Researcher: The target is a bacterial ribosomal subunit interface protein, possibly just one domain of it.

Target sequence: MKTNVTFRHFNSQHPNLQEAAKETASHFTKFFENISSADIEFINDEQKIVECKVIINKNVLKATGKSDDFHKSLHQVSDKIIRQLDKWKTKHYEKK

The starting design, an 82-residue minibinder: SPSDEEILRFLKLQIYEIYFDFLFLYYGYGPELSEEDQERLKEYKRKMNEFIKDGEIKDIEKAKEILKLFRRYFAEVEKIVQ

In silico complex, binder last:
């Protein structure tokens, strides 16, 4: 599984955010084995925005988190992605 | 009524949600703790990771044991982070 972490509107590296994002993405793959990639972008704007895109069997799952803190936004996105992965897994395991 | 597969999936979801809540504390508040408390969080992280490795959550009974354990670990981590 390929993981990409990017930063938009940042002046410097943020190794703590990068490590948090990489570990979050690796945790998604433990939930479902057919994930091709995970892209997490931190956007430093008026709010601290995190956008996540997960590709699973040619399907794209997306989530956005916005707050006053990047770790809080990452947590929001993580919860949203896990909920979508659960729904995808339920649909594909309950085939007739 | 839910199948065993559905029950196991639901228990796994709860286990993973606790782990994500822990990661939020670990990365968001951990760096501001004392070195001793940071090492305590690293040890909790290591222990939780061992249980969520591929193949460790095999069935409903194992998942229930892990969920109980993760709830206890998270309560202890909350005390450390406050």
């Amino acid at each position: 599984m390929k993981t990409n972490v990017t930063f938009r509107h940042f002046n410097s590296q943020h190794p703590n955010l990068q490590e948090a994002a990489k570990e979050t993405a690796s945790h998604f793959t433990k939930f479902f084995e057919n994930i091709s990639s995970a892209d997490i972008e931190f956007i430093n704007d008026e709010q601290k925005i995190v956008e996540c895109k997960v590709i699973i069997n040619k399907n794209v799952l997306k989530a956005t988190g916005k707050s006053d803190d990047f770790h809080k936004s990452l947590h929001q996105v993580s919860d949203k992605i896990i909920r979508q992965l659960d729904k995808w897994k339920t649909k594909h395991y309950e085939k007739k | 009524s839910p199948s065993d597969e559905e029950i196991l999936r639901f228990l796994k979801l709860q286990i993973y949600e606790i782990y994500f809540d822990f990661l939020f504390l670990y990365y968001g508040y951990g760096p501001e703790l004392s070195e001793e408390d940071q090492e305590r969080l690293k040890e909790y992280k290591r222990k939780m990771n061992e249980f969520i490795k591929d193949g460790e959550i095999k069935d409903i009974e194992k998942a229930k044991e892990i969920l109980k354990l993760f709830r206890r670990y998270f309560a202890e981590v909350e005390k450390i982070v406050q």

Where do the two meet?

Modeller: The binder's first helix lies against a mostly helical site, formed chiefly by target residues from N16 to F31 and from H71 to T90. Every structure and outcome here comes from a computed prediction, with nothing measured in a lab.

Researcher: What does L23D do? Binder L23, in that first helix, rests against target E23.

Modeller: Predicted binding is weaker, and the variant has no reliable placement on the target. Aspartate probably gives up the leucine's packing while bringing a negative charge next to a glutamate.

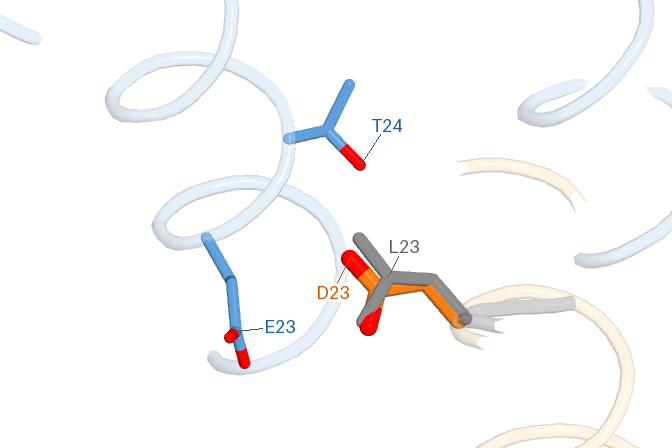
L23D overlaid on the earlier design's pose near target E23 and T24, with the old side chain gray, the new one orange and target residues blue. These views use one predicted model apiece and draw its polar contacts as dashes; only those that persist from model to model count as bonds in the text.

Researcher: And F24R? The binder's phenylalanine lies against target H71, K72 and H75.

Modeller: Predicted affinity falls, and no dependable pose emerges. A flexible, positive side chain may be a poor substitute for a ring, especially beside target K72.

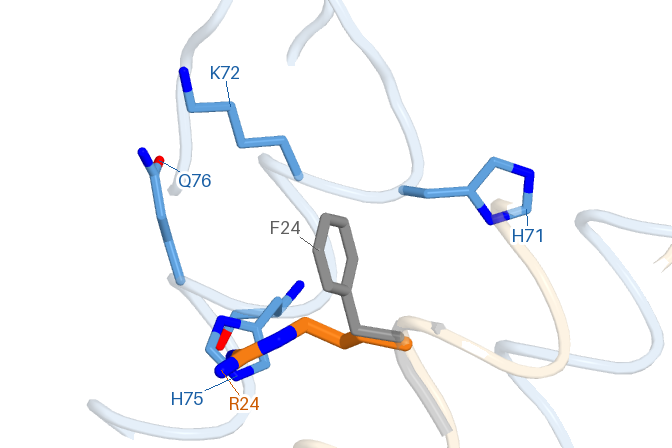
F24R overlaid on the earlier design's pose, with target H71, K72, H75 and Q76.

Researcher: What about F24H, which offers those same three target residues a different ring?

Modeller: It is a predicted loss, again with an uncertain pose. Histidine is smaller and more polar than phenylalanine, so the patch may need a broader hydrophobic face.

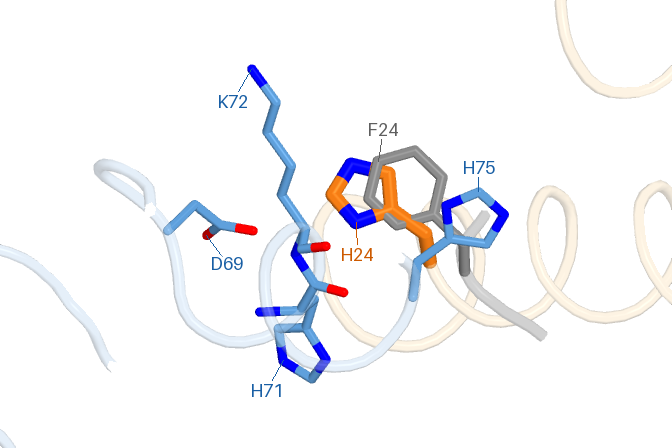
F24H with target D69, H71, K72 and H75.

Researcher: Binder E17, also in the first helix, forms a salt bridge with target R83 but sits near the like charge of target D79. What happens with E17K?

Modeller: Predicted affinity rises, making this the best design so far. The lysine reverses the arrangement, pairing with D79 and lying close to the positive R83. Each residue meets one attraction and one repulsion, so I infer that D79 is the more useful partner in this setting.

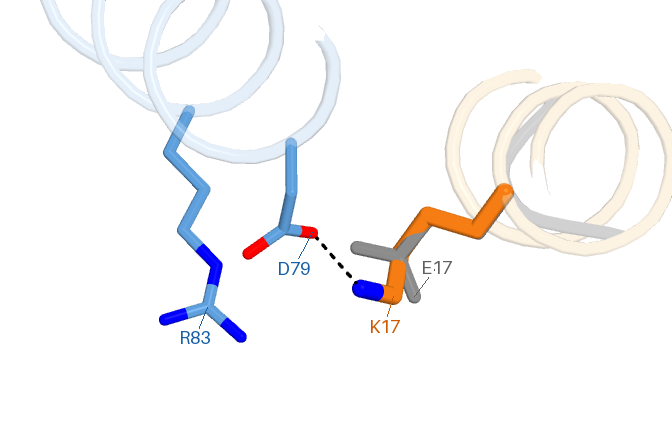
E17K with target D79 and R83.

Researcher: With K17 kept, a variant combines Y19K, D21N and Y27I along the first helix. Binder Y19 hydrogen-bonds to target E23 and touches H27, while binder D21 hydrogen-bonds to target H75. Binder Y27 covers target E19 and A20, with a hydrogen bond to E23 and a backbone hydrogen bond to N16.

Modeller: Predicted binding is far weaker, and the binder cannot be placed with confidence. Removing two aromatic rings and altering a hydrogen-bonding group may strip away too much, but the blame cannot be divided among the three.

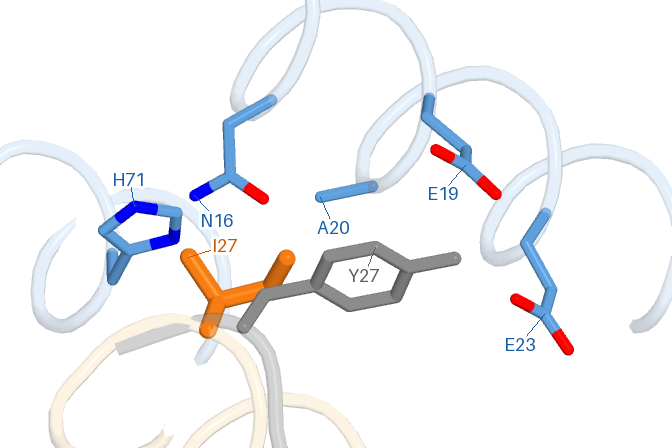
Y27I overlaid on the earlier design's pose, with target N16, E19, A20, E23 and H71.

Researcher: How about K12F with F24Y? Binder K12, in the first helix, only grazes target F31, and binder F24 sits on target H71, K72 and H75.

Modeller: The pair brings a predicted gain, and both changes carry forward. Binder F12 now packs against target F31, while Y24 keeps all three neighbours. Added aromatic contact is a plausible reason, although the tyrosine's hydroxyl could also suit its polar surroundings.

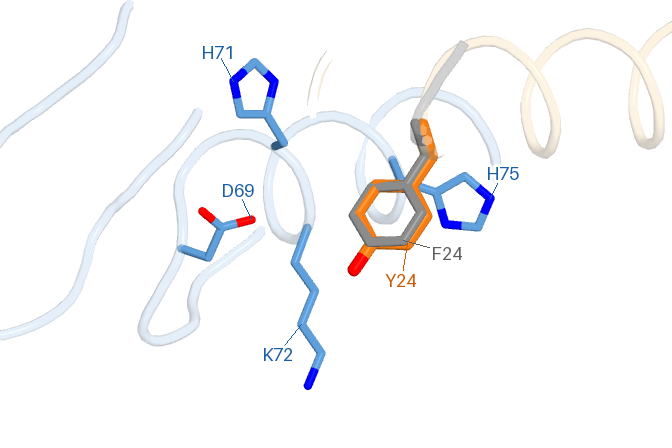
F24Y with target D69, H71, K72 and H75.

Researcher: Take F12H, Y27H and I52K together. Binder F12 touches target F31, and Y27 contacts target N16, E19, A20 and E23. I52, in the binder's second helix, leans on target H27.

Modeller: Predicted affinity decreases. Binder H12 and K52 make no lasting contact, though the histidine at binder position 27 keeps much of the tyrosine's network and adds a backbone hydrogen bond with target H71. Binder L13 loses target F31, and binder Y16 trades target H27 and K30 for F32. Thinner hydrophobic packing may be responsible, but no single change is isolated.

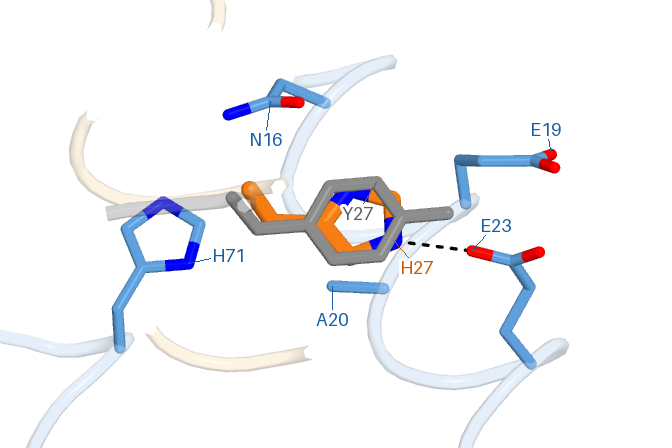
Y27H with target N16, E19, A20, E23 and H71.

Researcher: What of E6F, Y16W and Y24F, all in the first helix? Binder E6 lies near the like charge of target E94. Y16 rests on target H27, K30 and F31, and Y24 on target H71, K72 and H75.

Modeller: Together they are predicted to impair binding. F6 finds no steady partner, while W16 and F24 keep their predecessors' neighbours. Elsewhere, binder R9 loses its packing against target K89, as does binder I52 against target H27. The bulkier tryptophan or the missing hydroxyl at position 24 might matter, but the contacts do not settle it.

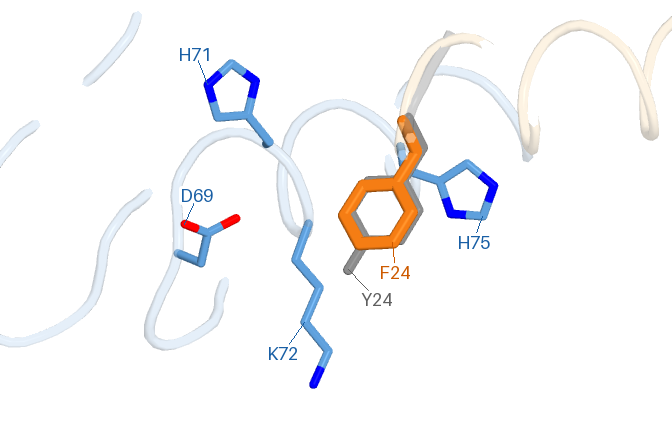
Y24F with target D69, H71, K72 and H75.

Researcher: D21E lengthens the binder side chain that hydrogen-bonds to target H75. How does it fare?

Modeller: Predicted binding is stronger, so E21 joins the best design so far. It packs against H75 in place of the hydrogen bond, perhaps helped by its extra methylene. Binder R9 and I52 lose their packing on target K89 and H27 here too, so the contacts offer no clear explanation for the gain.

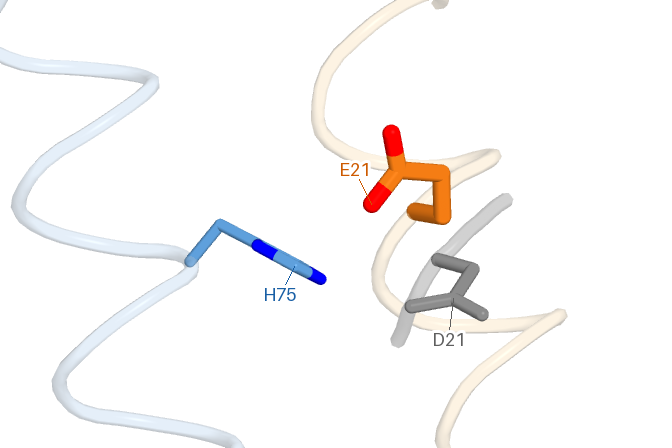
D21E with target H75.

Researcher: And E56K? Binder E56 sits in a loop and just brushes target K89.

Modeller: That gives a predicted loss. K56 has no consistent contact with the target. Reversing the charge may remove a loose attraction to K89, though so faint a contact is thin evidence.

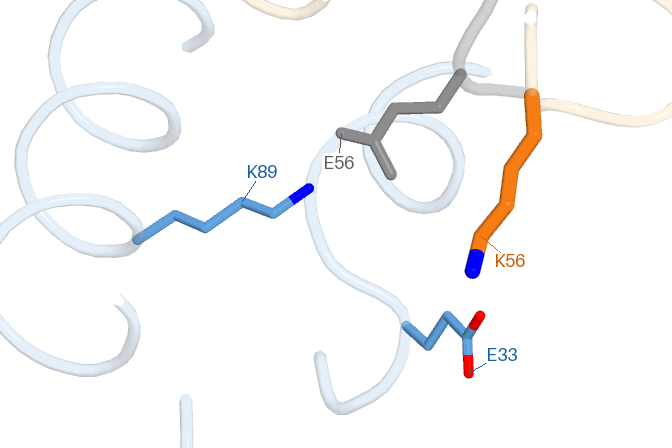
E56K with target E33 and K89.

Researcher: Binder F12 now lies against both target K30 and F31. What does F12L do?

Modeller: Predicted affinity falls. The leucine scarcely reaches F31. Binder I52 regains target H27, but binder Y16 loses a hydrogen bond to that histidine, and binder E56 comes near the like charge of target E33. Hydrophobicity alone seems insufficient at position 12, where the ring's reach and flat face probably count.

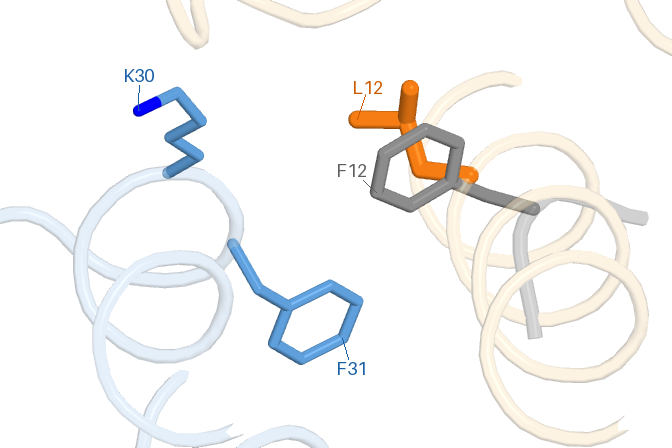
F12L with target K30 and F31.

Researcher: What about R9N? This arginine in the binder's first helix forms a salt bridge with target D86 and touches T90.

Modeller: The change is predicted to impair binding. Asparagine makes a hydrogen bond to target K89 instead. A short, neutral side chain apparently cannot make up for the lost charge pair and packing.

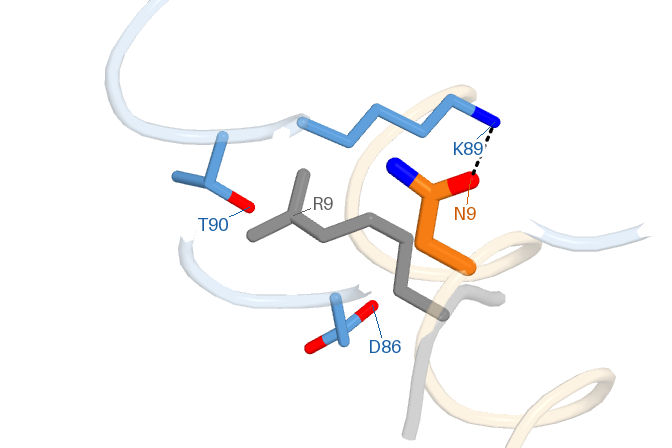
R9N with target D86, K89 and T90.

Researcher: Consider Y27Q alone. The binder's tyrosine spreads over target E19, A20 and E23, with hydrogen bonds to E23 and, through backbone, N16.

Modeller: The predicted loss is large, and no trustworthy pose remains. Glutamine can form hydrogen bonds but has no ring, which suggests that the tyrosine's broad, rigid surface helps seat this end of the helix.

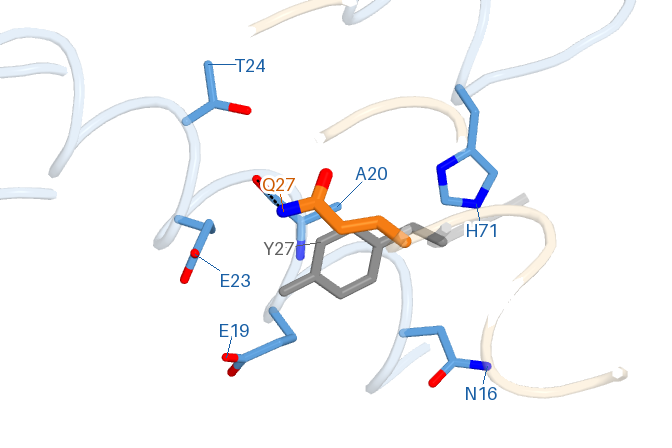
Y27Q with target N16, E19, A20, E23, T24 and H71.

Researcher: L23R puts a positive charge where the binder's leucine touches target E23. What follows?

Modeller: Predicted affinity decreases sharply, leaving the binder's placement unresolved. A salt bridge might look attractive, but both aspartate and arginine do worse than leucine here. The position probably needs compact, nonpolar packing against the glutamate's carbon chain.

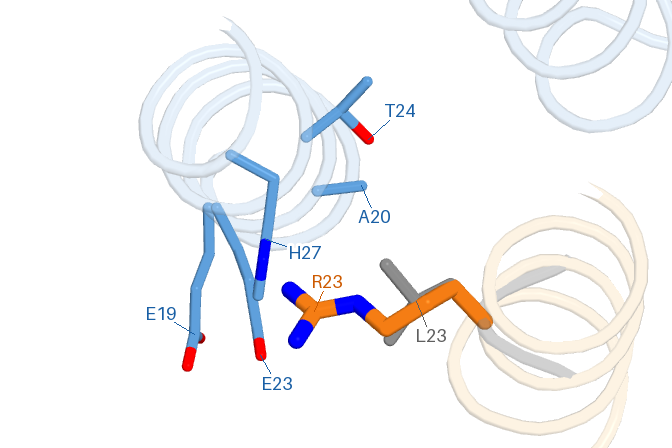
L23R overlaid on the earlier design's pose, with target E19, A20, E23, T24 and H27.

Researcher: Another variant has R9H, E21H and N49K. Binder R9 contacts target D86 and T90, and E21 rests on target H75. N49, in the binder's second helix, skims target H27.

Modeller: Predicted binding is weaker. Binder H9 hardly reaches D86 and T90, H21 still packs against H75, and K49 only grazes target E23. Losing the salt bridge would fit the R9N result, although the other two changes may contribute.

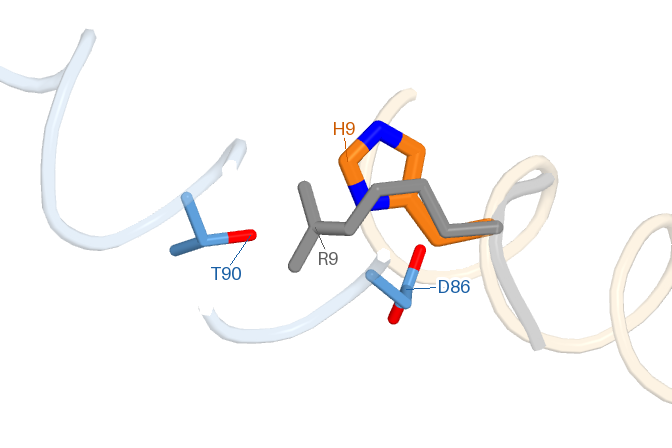
R9H with target D86 and T90.

Researcher: How does L13F fare? That leucine in the binder's first helix sits against target I82 and R83.

Modeller: Predicted affinity falls. The phenylalanine keeps both neighbours and adds target F31 and D86, so lost contact does not explain it. The larger ring may crowd a space that leucine already fills well.

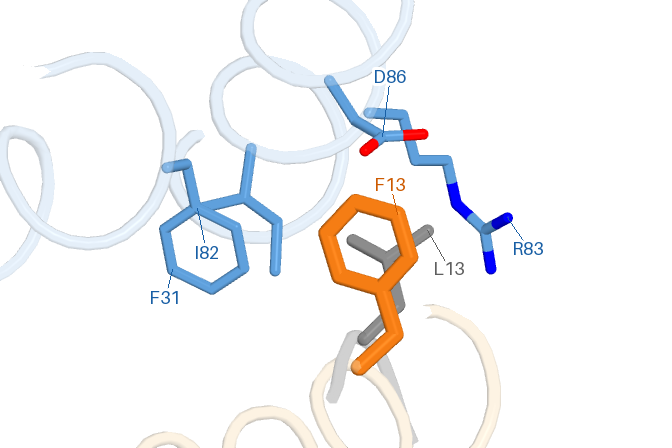
L13F with target F31, I82, R83 and D86.

Researcher: And Y19L, E21D and F74L together? Binder Y19 lies on target H27 and E21 on target H75. F74, in the binder's third helix, has no regular contact with the target.

Modeller: The combination is predicted to improve binding, and all three changes are kept. L19 still packs against H27, D21 restores the hydrogen bond to H75, and L74 stays out of the interface. Binder N49 gains hydrogen bonds to target E23 and H27, and binder Y16 reaches target I82 while losing its hydrogen bond to H27. Binder F12 also loses target K30, and Y27 its backbone bond with target N16.

The smaller leucine may give N49 room to approach, but no change can take the credit alone. Since D21E was a predicted gain by itself, its reversal may depend on the new surroundings or be a cost that the others outweigh.

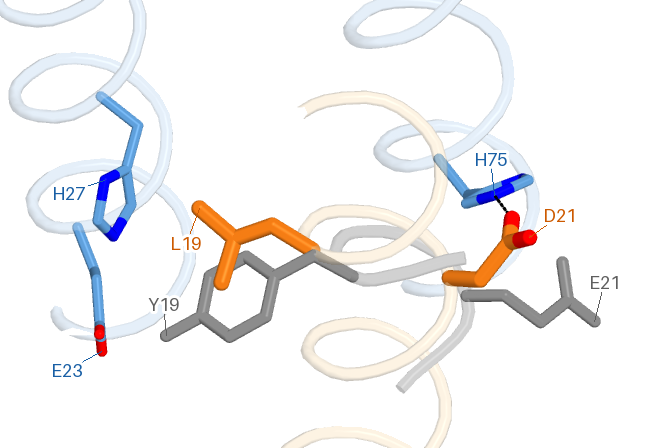
Y19L and E21D with target E23, H27 and H75.

Researcher: Which design comes out best overall?

Modeller: That one, which differs from the start by K12F, E17K, Y19L, F24Y and F74L. Its predicted binding is far stronger than the starting design's, and its interface is modelled with confidence.

Its sequence is: SPSDEEILRFLFLQIYKILFDFLYLYYGYGPELSEEDQERLKEYKRKMNEFIKDGEIKDIEKAKEILKLFRRYLAEVEKIVQ

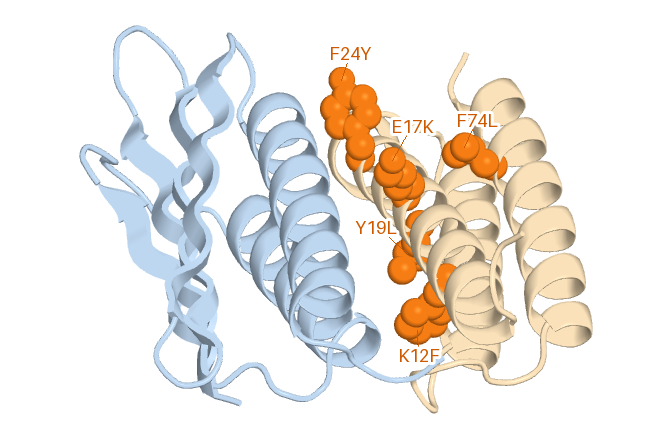
The whole final complex, with the target pale blue, the binder pale orange and the side chains that differ from the start as orange spheres.

Researcher: So what does this target want from a binder?

Modeller: The predictions favor one helix with a broad aromatic and nonpolar face. That means phenylalanine at binder position 12 against target F31, a six-membered aromatic ring at 24 against target H71, K72 and H75, and tyrosine at 27 over target E19, A20 and E23. Leucine is preferred at 13 and 23 and fits at 19. Binder Y16 and F20 also pack widely, both reaching target H27 and I82, though Y16 is never changed alone and F20 is never varied.

Around that face, they favor arginine at binder position 9 for target D86 and an acidic residue at 21 for target H75. Lysine is preferred to glutamate at 17, although its salt bridge to target D79 is absent from the final model. From the second helix, binder K45 and N49 supply polar partners for target E23.

The predictions argue against charge at binder position 23, arginine or histidine at 24, giving up the ring at 12 or 27, a shorter side chain at 9, extra bulk at 13 and lysine at 56. Where a nonpolar side chain already packs against a charged target residue, as at position 23, they favor keeping that packing over offering the opposite charge.